User: How does a small helical binder hold on to the exposed face of a β-sheet, where charged and polar side chains are mixed with a few greasy ones? My target is a PaaI family thioesterase from Campylobacterales.

Target sequence: MERETETVTLAEEDTHHLEETLHTHLQIQRNHSYEILTLENGHARVRMQTKLSEQIDESAYIYEASLFSCANFCAVASVNEKDSHLISARIDFLDPVRVEDESVLFEATATTTSSGKKHIDVVGTVRGIVVFESSFVTIKLDNRSLLKED

Starting minibinder: MSLEIIMLIIKIKTLKKKIREVETLIKIVVDMKNRDPENEEKYLRIISTLDDIEESLKWDLLKAKTRLERARRQ

Predicted starting complex, target first:
């Protein structure tokens, strides 16, 4: 005698793959509730909700460091390697983001440079308009140990 | 097509070419390092400089692409 429950879990499969494939920064994701929309080798899309807790006092605008925080998470997720650390960032905040914008979509594209470091471009959009752009470099901690001077 | 859009397209093509040239130089210096291990530290410093140049070019490229996208939405 057997029970059913071979009941299809079709609706869950695609979503679960994305979250189960993240291997790093798991506590950061949980603490900020970043929504991973795409996670592939060298590519990630992450949605950040605009939160009242990140509004600048009584202004309508979101604290810019919150944008950087999600962009950085998106960048390291696109690399998805343990022991990855940010060593360089270039950032422009192109337009202010408001709580009423509801969310910002970050998209990261990572490549390995000829020297073996990771280069990641991250763009943030609100309703398709670019409001944030950045360029990151990451290394693995083991690589930093190898570059230590004697 | 506006003059700004045309100039951005040309700038993007120029930046892509420069990036390819820097990537080629890095590969050449890496090969030199592998064939001359007695001077490894000197080659690593050269590679680090070329990496910085490449990152600056890639940043300029991303900004040019963003500016082009915004110009086309007008």
């Amino acid at each position: 005698m057997e029970r059913e429950t071979e009941t299809v879990t079709l609706a869950e499969e695609d979503t679960h793959h994305l979250e189960e494939t993240l291997h790093t920064h798991l506590q950061i994701q949980r603490n900020h509730s970043y929504e991973i929309l795409t996670l592939e080798n060298g590519h990630a899309r992450v949605r950040m909700q605009t939160k009242l807790s990140e509004q600048i006092d009584e202004s309508a605008y979101i604290y810019e460091a919150s944008l950087f925080s999600c962009a950085n998470f998106c960048a390291v997720a696109s690399v998805n390697e343990k022991d990855s650390h940010l060593i360089s960032a270039r950032i422009d905040f192109l337009d202010p983001v408001r709580v009423e914008d509801e969310s910002v979509l970050f998209e990261a594209t990572a490549t390995t440079t000829s020297s073996g470091k990771k280069h990641i471009d991250v763009v943030g959009t609100v309703r398709g308009i670019v409001v944030f752009e950045s360029s990151f470099v990451t290394i693995k901690l083991d690589n930093r140990s190898l570059l230590k001077e004697d | 097509m506006s003059l700004e859009i045309i100039m951005l397209i040309i700038k993007i093509k120029t930046l892509k070419k420069k990036i390819r040239e820097v990537e080629t130089l890095i590969k050449i210096v890496v090969d030199m390092k592998n064939r001359d291990p007695e001077n490894e530290e000197k080659y690593l410093r050269i590679i680090s400089t070329l990496d910085d140049i490449e990152e600056s070019l890639k940043w300029d490229l991303l900004k040019a692409k963003t500016r082009l996208e915004r110009a086309r939405r007008q």

Reply: It has to cover the nonpolar patches while finding partners for the polar groups it buries. All structures and outcomes here are computed predictions, with no assay behind them. The binder's second helix starts out lying across the sheet, with Trp59 against the target's Arg90 to Asp92 and Glu133 to Ser135.

User: What happens if I change the binder's lysine 27 to arginine and lysine 58 to aspartate?

Reply: That mutant ranks worse, with no reliable binding pose. Lys27 only grazed the target's Ser114, while Lys58 lay against His119. Aspartate may be too short to replace it, though either change could be responsible.

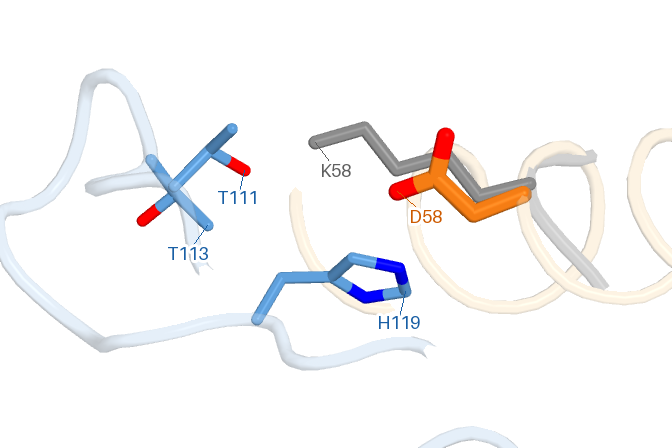
Lysine 58 to aspartate near target His119, overlaid on the earlier pose, with the old side chain gray, the new orange and the target blue. Only one of the repeated predictions is pictured each time, with dashes for its possible hydrogen bonds; the discussion ignores those that don't recur across predictions.

User: And tryptophan 59 to tyrosine with lysine 63 to serine?

Reply: It also ranks worse, and its placement is uncertain. Trp59 spanned two target strands and Lys63 touched Glu133, so smaller side chains probably cover too little.

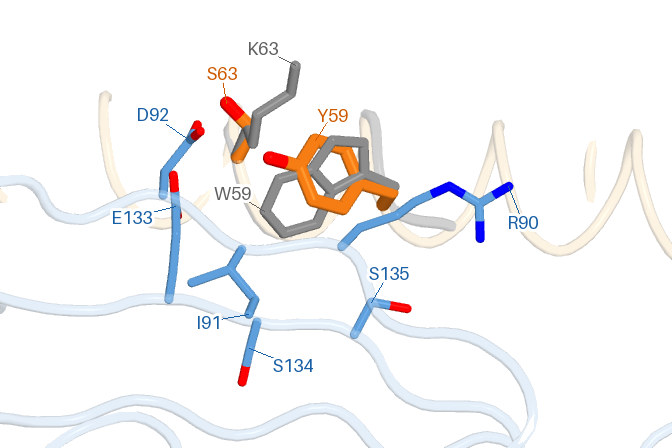
Tryptophan 59 to tyrosine and lysine 63 to serine, overlaid on the earlier pose near target Arg90 and Glu133.

User: What about glutamate 55 to phenylalanine and leucine 62 to arginine?

Reply: This pair ranks far better and becomes the running best. Phe55 gives up glutamate's hydrogen bond to the target's His119 but packs against Arg90, His119, Ser135, Phe136 and Val137. Where Leu62 merely rested on Asp121, Arg62 forms salt bridges with Asp121 and Glu133 and hydrogen bonds to Ser135 and the backbone of Val122 and Ser134.

A ring on a broad patch and a cation between two acids both make chemical sense, but I cannot divide the credit. The binder also shifts, bringing its Ile47 and Ser48 onto the target while Ile26, Lys58 and Lys63 lose their packing.

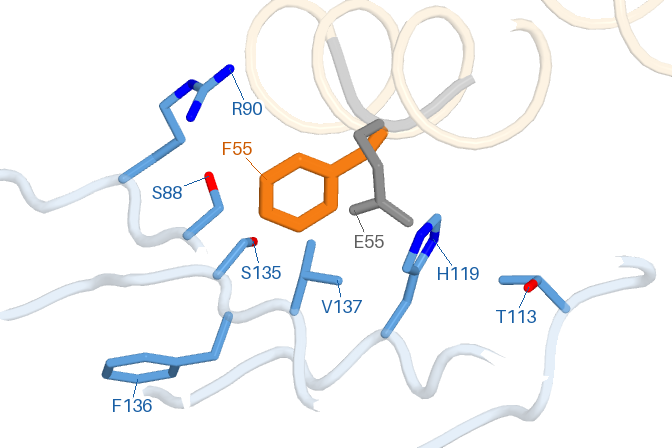
Glutamate 55 to phenylalanine, with target Arg90, His119, Phe136 and Val137.

User: From there, what about phenylalanine 55 to leucine, tryptophan 59 to lysine, arginine 62 to leucine and arginine 70 to tyrosine?

Reply: The mutant ranks far worse and has no convincing pose. It removes two packing rings, Arg62's network and Arg70's salt bridge to the target's Asp95, too much at once to blame any one change.

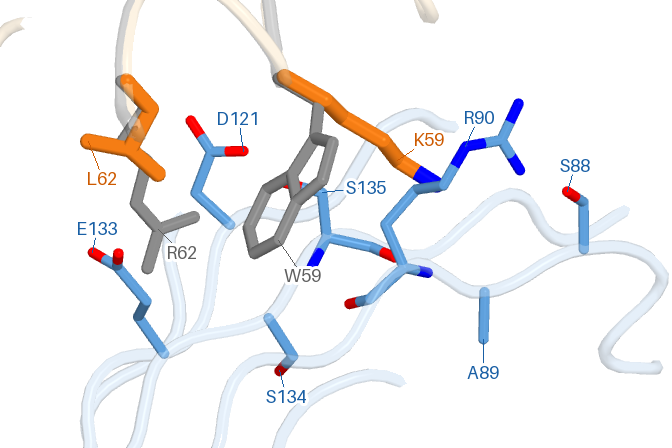
Tryptophan 59 to lysine and arginine 62 to leucine, overlaid on the earlier pose near target Arg90 and Asp121.

User: Isoleucine 47 to phenylalanine and aspartate 51 to threonine?

Reply: Far worse, again without a dependable pose. Ile47 sat against the target's Ser114 and Ser115, and Asp51 hydrogen bonded to Thr113 and Ser115. The ring may crowd this loop, or threonine may be a poor substitute for a carboxylate.

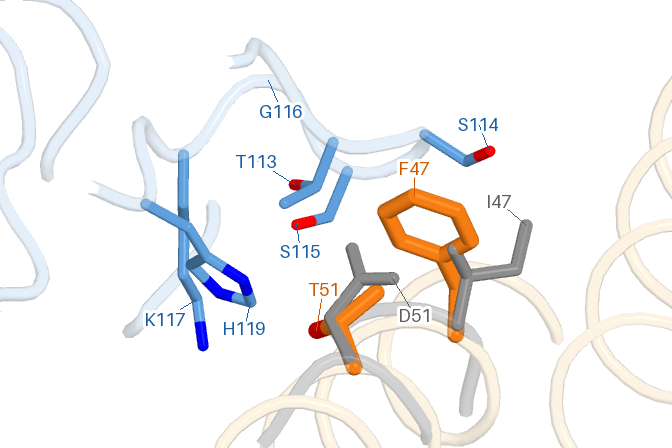
Isoleucine 47 to phenylalanine and aspartate 51 to threonine, overlaid on the earlier pose near target Thr113 to Lys117.

User: How does phenylalanine 55 to leucine fare with arginine 62 to tyrosine?

Reply: It ranks far worse, and no clear pose emerges. Leucine offers less surface than phenylalanine, and neutral tyrosine cannot form salt bridges with the target's Asp121 and Glu133. Both may matter.

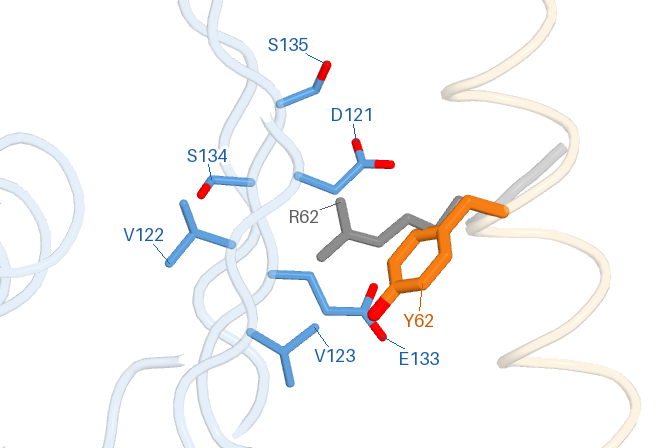
Arginine 62 to tyrosine, with target Asp121 and Glu133.

User: What about just arginine 70 to lysine?

Reply: Even that ranks worse. The salt bridge to the target's Asp95 disappears, Lys70 finds no lasting partner, and the binder's Thr66 stops packing on Glu133. Since the charge is unchanged, arginine's reach or its broad guanidinium group probably matters.

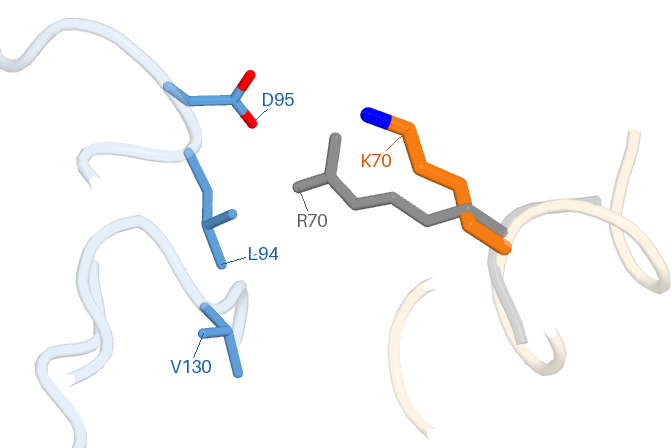
Arginine 70 to lysine, with target Leu94, Asp95 and Val130.

User: Aspartate 51 to glutamate and lysine 63 to arginine?

Reply: These rank better, and both join the running best. Glu51 keeps hydrogen bonds to the target's Thr113 and Ser115, adds packing on Ser115 and reaches the Ser114 backbone. Arg63 packs and forms a salt bridge with Asp92, which lysine only brushed. Extra reach plausibly helps at both positions, although the binder's Trp59 slips off Ser135.

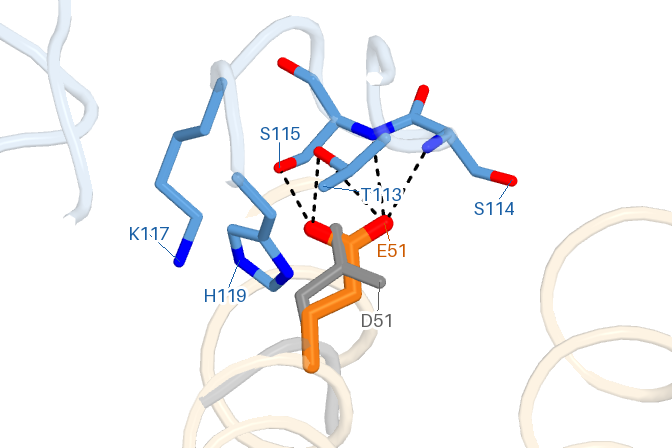
Aspartate 51 to glutamate, with target Thr113, Ser114 and Ser115.

User: Serine 56 to alanine and arginine 63 to glutamine?

Reply: The result ranks worse. Ala56 loses serine's hydrogen bond to the target's Arg90, and Gln63 offers Asp92 a hydrogen bond in place of a salt bridge. Trp59 regains its contact with target Ser135, apparently too little to compensate.

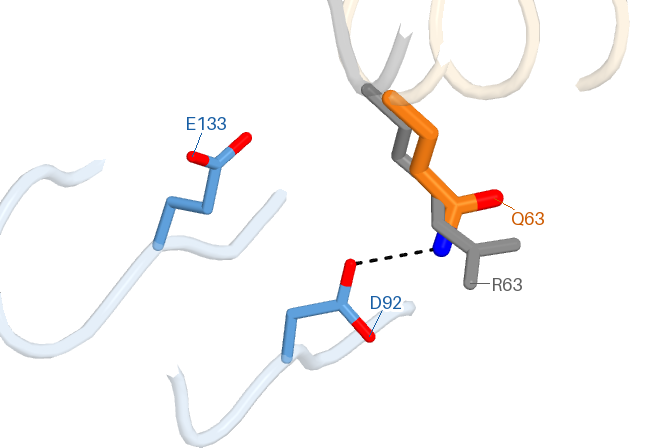
Arginine 63 to glutamine, with target Asp92 and Glu133.

User: Isoleucine 47 to methionine and glutamate 51 to lysine?

Reply: This mutant ranks far worse and cannot be placed reliably. Glu51 accepted hydrogen bonds from the target's Thr113 to Ser115 stretch, which lysine cannot do. Methionine may also disturb the packing Ile47 had there.

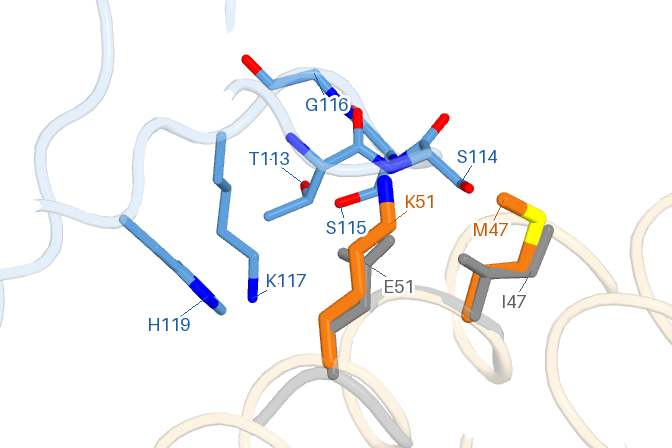
Isoleucine 47 to methionine and glutamate 51 to lysine, overlaid on the earlier pose near target Thr113 to Lys117.

User: And arginine 70 to threonine?

Reply: That single change ranks far worse. Threonine is short and neutral, and nothing replaces the salt bridge to the target's Asp95. Together with the lysine result, this suggests the position needs arginine's shape as well as its charge.

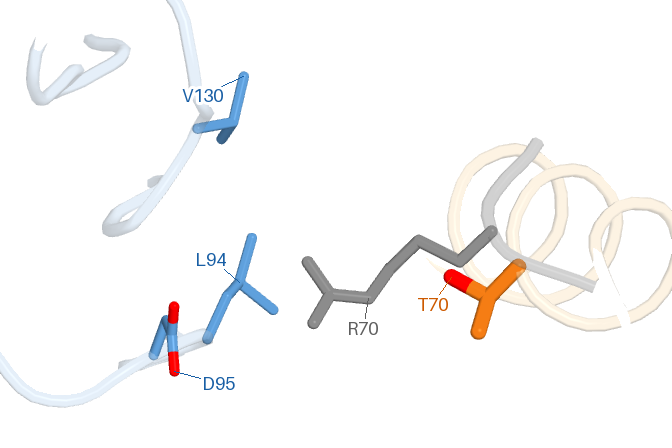
Arginine 70 to threonine, with target Leu94, Asp95 and Val130.

User: Serine 48 to alanine with phenylalanine 55 to tyrosine?

Reply: The ranking is far worse, with the pose in doubt. Alanine drops the hydroxyl that hydrogen bonded to the target's Lys117, while tyrosine adds one where Phe55 packed on the sheet. Either could be the problem.

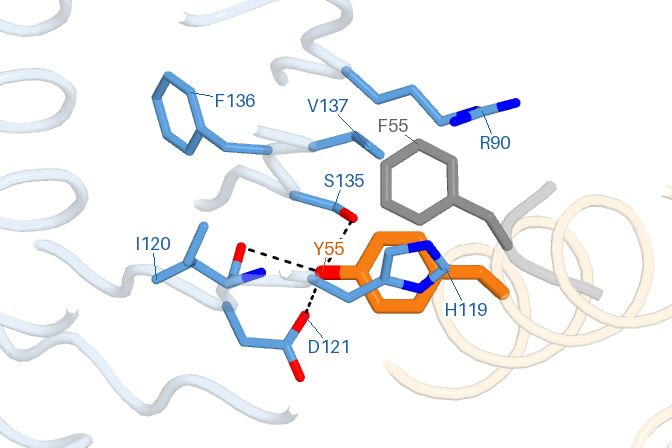
Phenylalanine 55 to tyrosine, with target Arg90, His119 and Val137.

User: What about valine 30 to glutamate, serine 48 to leucine, aspartate 52 to tyrosine and arginine 62 to lysine?

Reply: Together they rank far worse, leaving no trustworthy pose. Val30 hardly met the target, but Ser48 and Asp52 both held its Lys117. Lys62 also has fewer hydrogen bond donors than arginine, so several losses may add up.

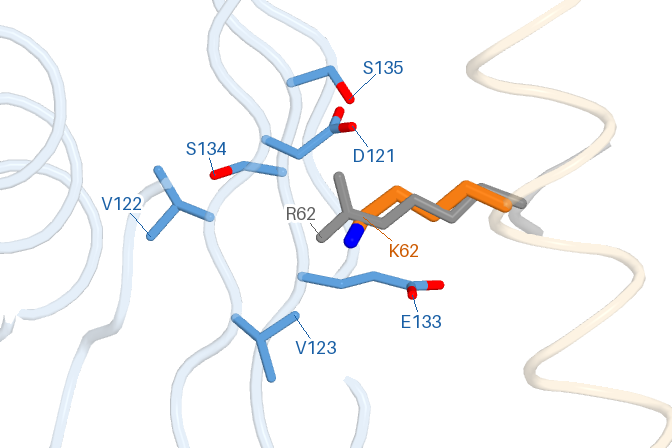
Arginine 62 to lysine, with target Asp121, Glu133 and Ser135.

User: Threonine 49 to lysine alone?

Reply: It ranks better and enters the running best. Neither side chain keeps a steady hold on the target, so contacts do not explain the gain. Lysine's greater helix propensity, or attraction to the target's acidic tail, might contribute.

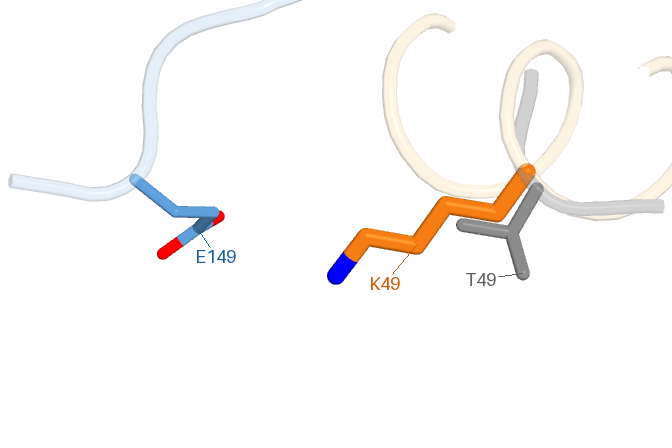
Threonine 49 to lysine, with target Glu149.

User: Aspartate 52 to arginine?

Reply: Reversing that charge ranks far worse. Arg52 forms a salt bridge with the target's Asp150, but the one to Lys117 is gone, as is the binder's Ser48 backbone hydrogen bond to that lysine. The hold on Lys117 seems the more valuable.

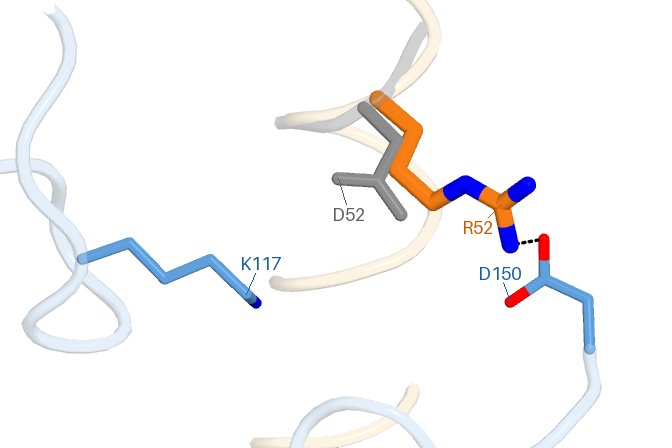
Aspartate 52 to arginine, with target Lys117 and Asp150.

User: Aspartate 52 to tyrosine and arginine 62 to histidine?

Reply: This one ranks worse. Tyr52 trades the salt bridge with the target's Lys117 for a backbone hydrogen bond to Arg90. The shorter His62 keeps only Glu133 from arginine's many partners, and the binder's Phe55 and Arg63 each lose some packing.

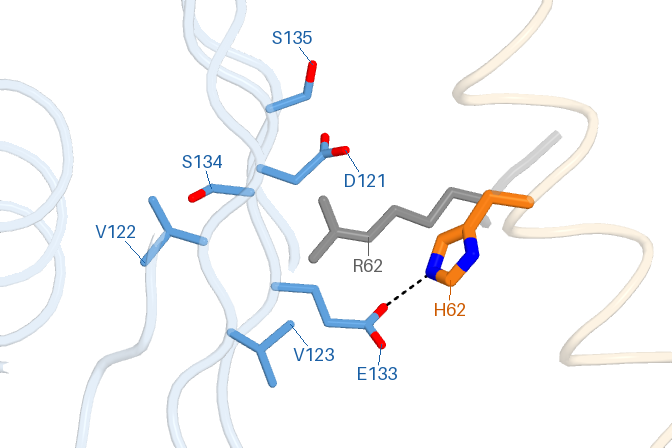
Arginine 62 to histidine, with target Asp121, Glu133 and Ser135.

User: Leucine 25 to glutamate, lysine 27 to aspartate, glutamate 41 to lysine and serine 56 to aspartate?

Reply: The set ranks better, and all four pass into the running best. Asp56 turns a hydrogen bond with the target's Arg90 into a salt bridge. Lys41 pairs with Asp150, whereas glutamate only skimmed the target's tail. Positions 25 and 27, on the binder's first helix, make no steady contact before or after. The new charge pairs are the likely explanation, though neither is tested alone.

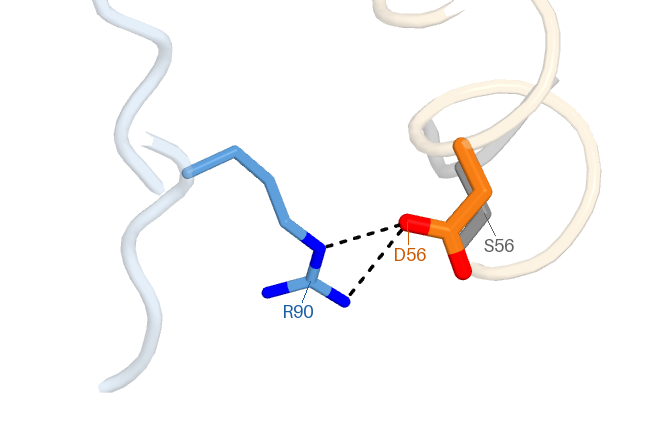
Serine 56 to aspartate, with target Arg90.

User: Glutamate 51 to lysine with threonine 66 to tyrosine?

Reply: That ranks far worse, with no settled pose. Lysine again removes the acceptor at the target's Thr113 to Ser115, and tyrosine may be too bulky where Thr66 met Leu94 and Glu133. Both Lys51 mutants fare badly, but each carries another change.

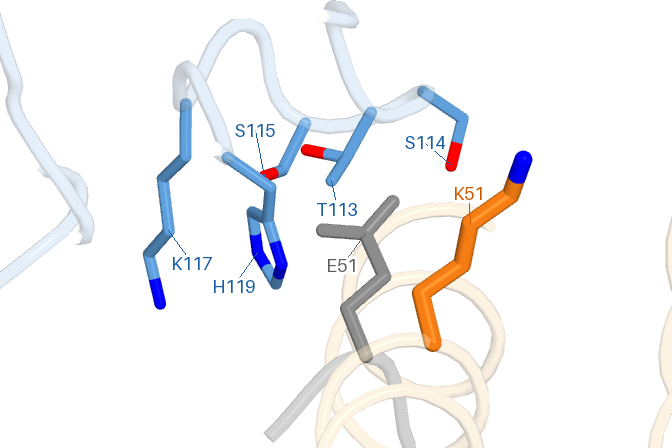
Glutamate 51 to lysine, with target Thr113, Ser115 and Lys117.

User: Arginine 45 to valine and phenylalanine 55 to leucine?

Reply: The mutant ranks worse. Val45 loses the salt bridge to the target's Asp150. Leu55 still touches Arg90 and His119 but misses Ser135, Phe136 and Val137, and the binder's Arg62 sheds two hydrogen bonds. Leucine seems to underfill the patch, though the lost charge may count too.

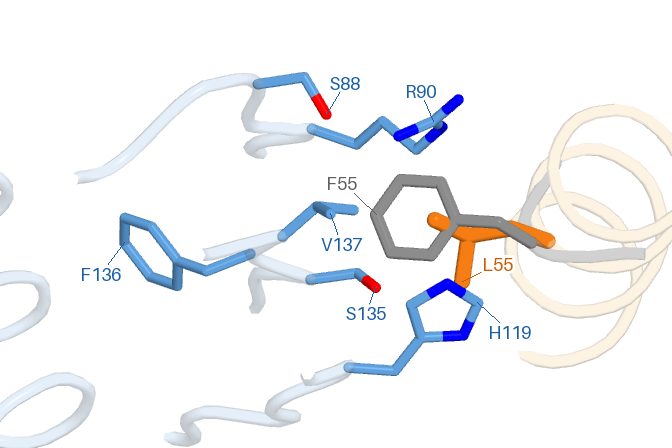
Phenylalanine 55 to leucine, with target Arg90, His119 and Val137.

User: Which design comes out on top?

Reply: The running best that gained Glu25, Asp27, Lys41 and Asp56. It ranks far better than the start and has a confidently predicted interface.

Its sequence: MSLEIIMLIIKIKTLKKKIREVETEIDIVVDMKNRDPENEKKYLRIISKLEDIEFDLKWDLRRAKTRLERARRQ

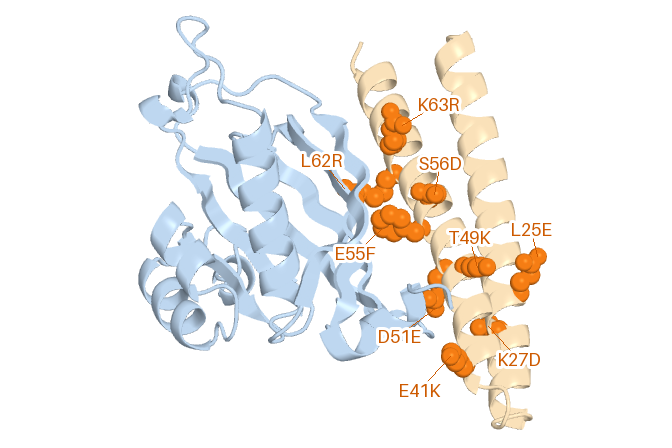
The final complex, with the target pale blue, the binder pale orange and side chains that differ from the start as orange spheres.

User: So what does this target want from a binder?

Reply: The predictions favor one helix with an aromatic center, Phe55 and Trp59, lying on the sheet amid matched charges. Binder arginines at 62, 63 and 70 meet the target's acids: Asp121 and Glu133, Asp92, and Asp95 respectively. Binder aspartates at 52 and 56 pair with Lys117 and Arg90, and Glu51 accepts hydrogen bonds from Thr113 to Ser115. Around these, the binder's Ile47 packs on the serine loop, compact hydroxyl side chains at 48 and 66 bond to Lys117 and Glu133, and Lys41 and Arg45 reach Asp150.

The clearest things to avoid are replacing Arg70, even with lysine, and making position 52 positive. Mutants that shrink the aromatic rings, add a hydroxyl to Phe55, give up Arg62 or put lysine at 51 also rank worse, although that evidence comes from combined changes.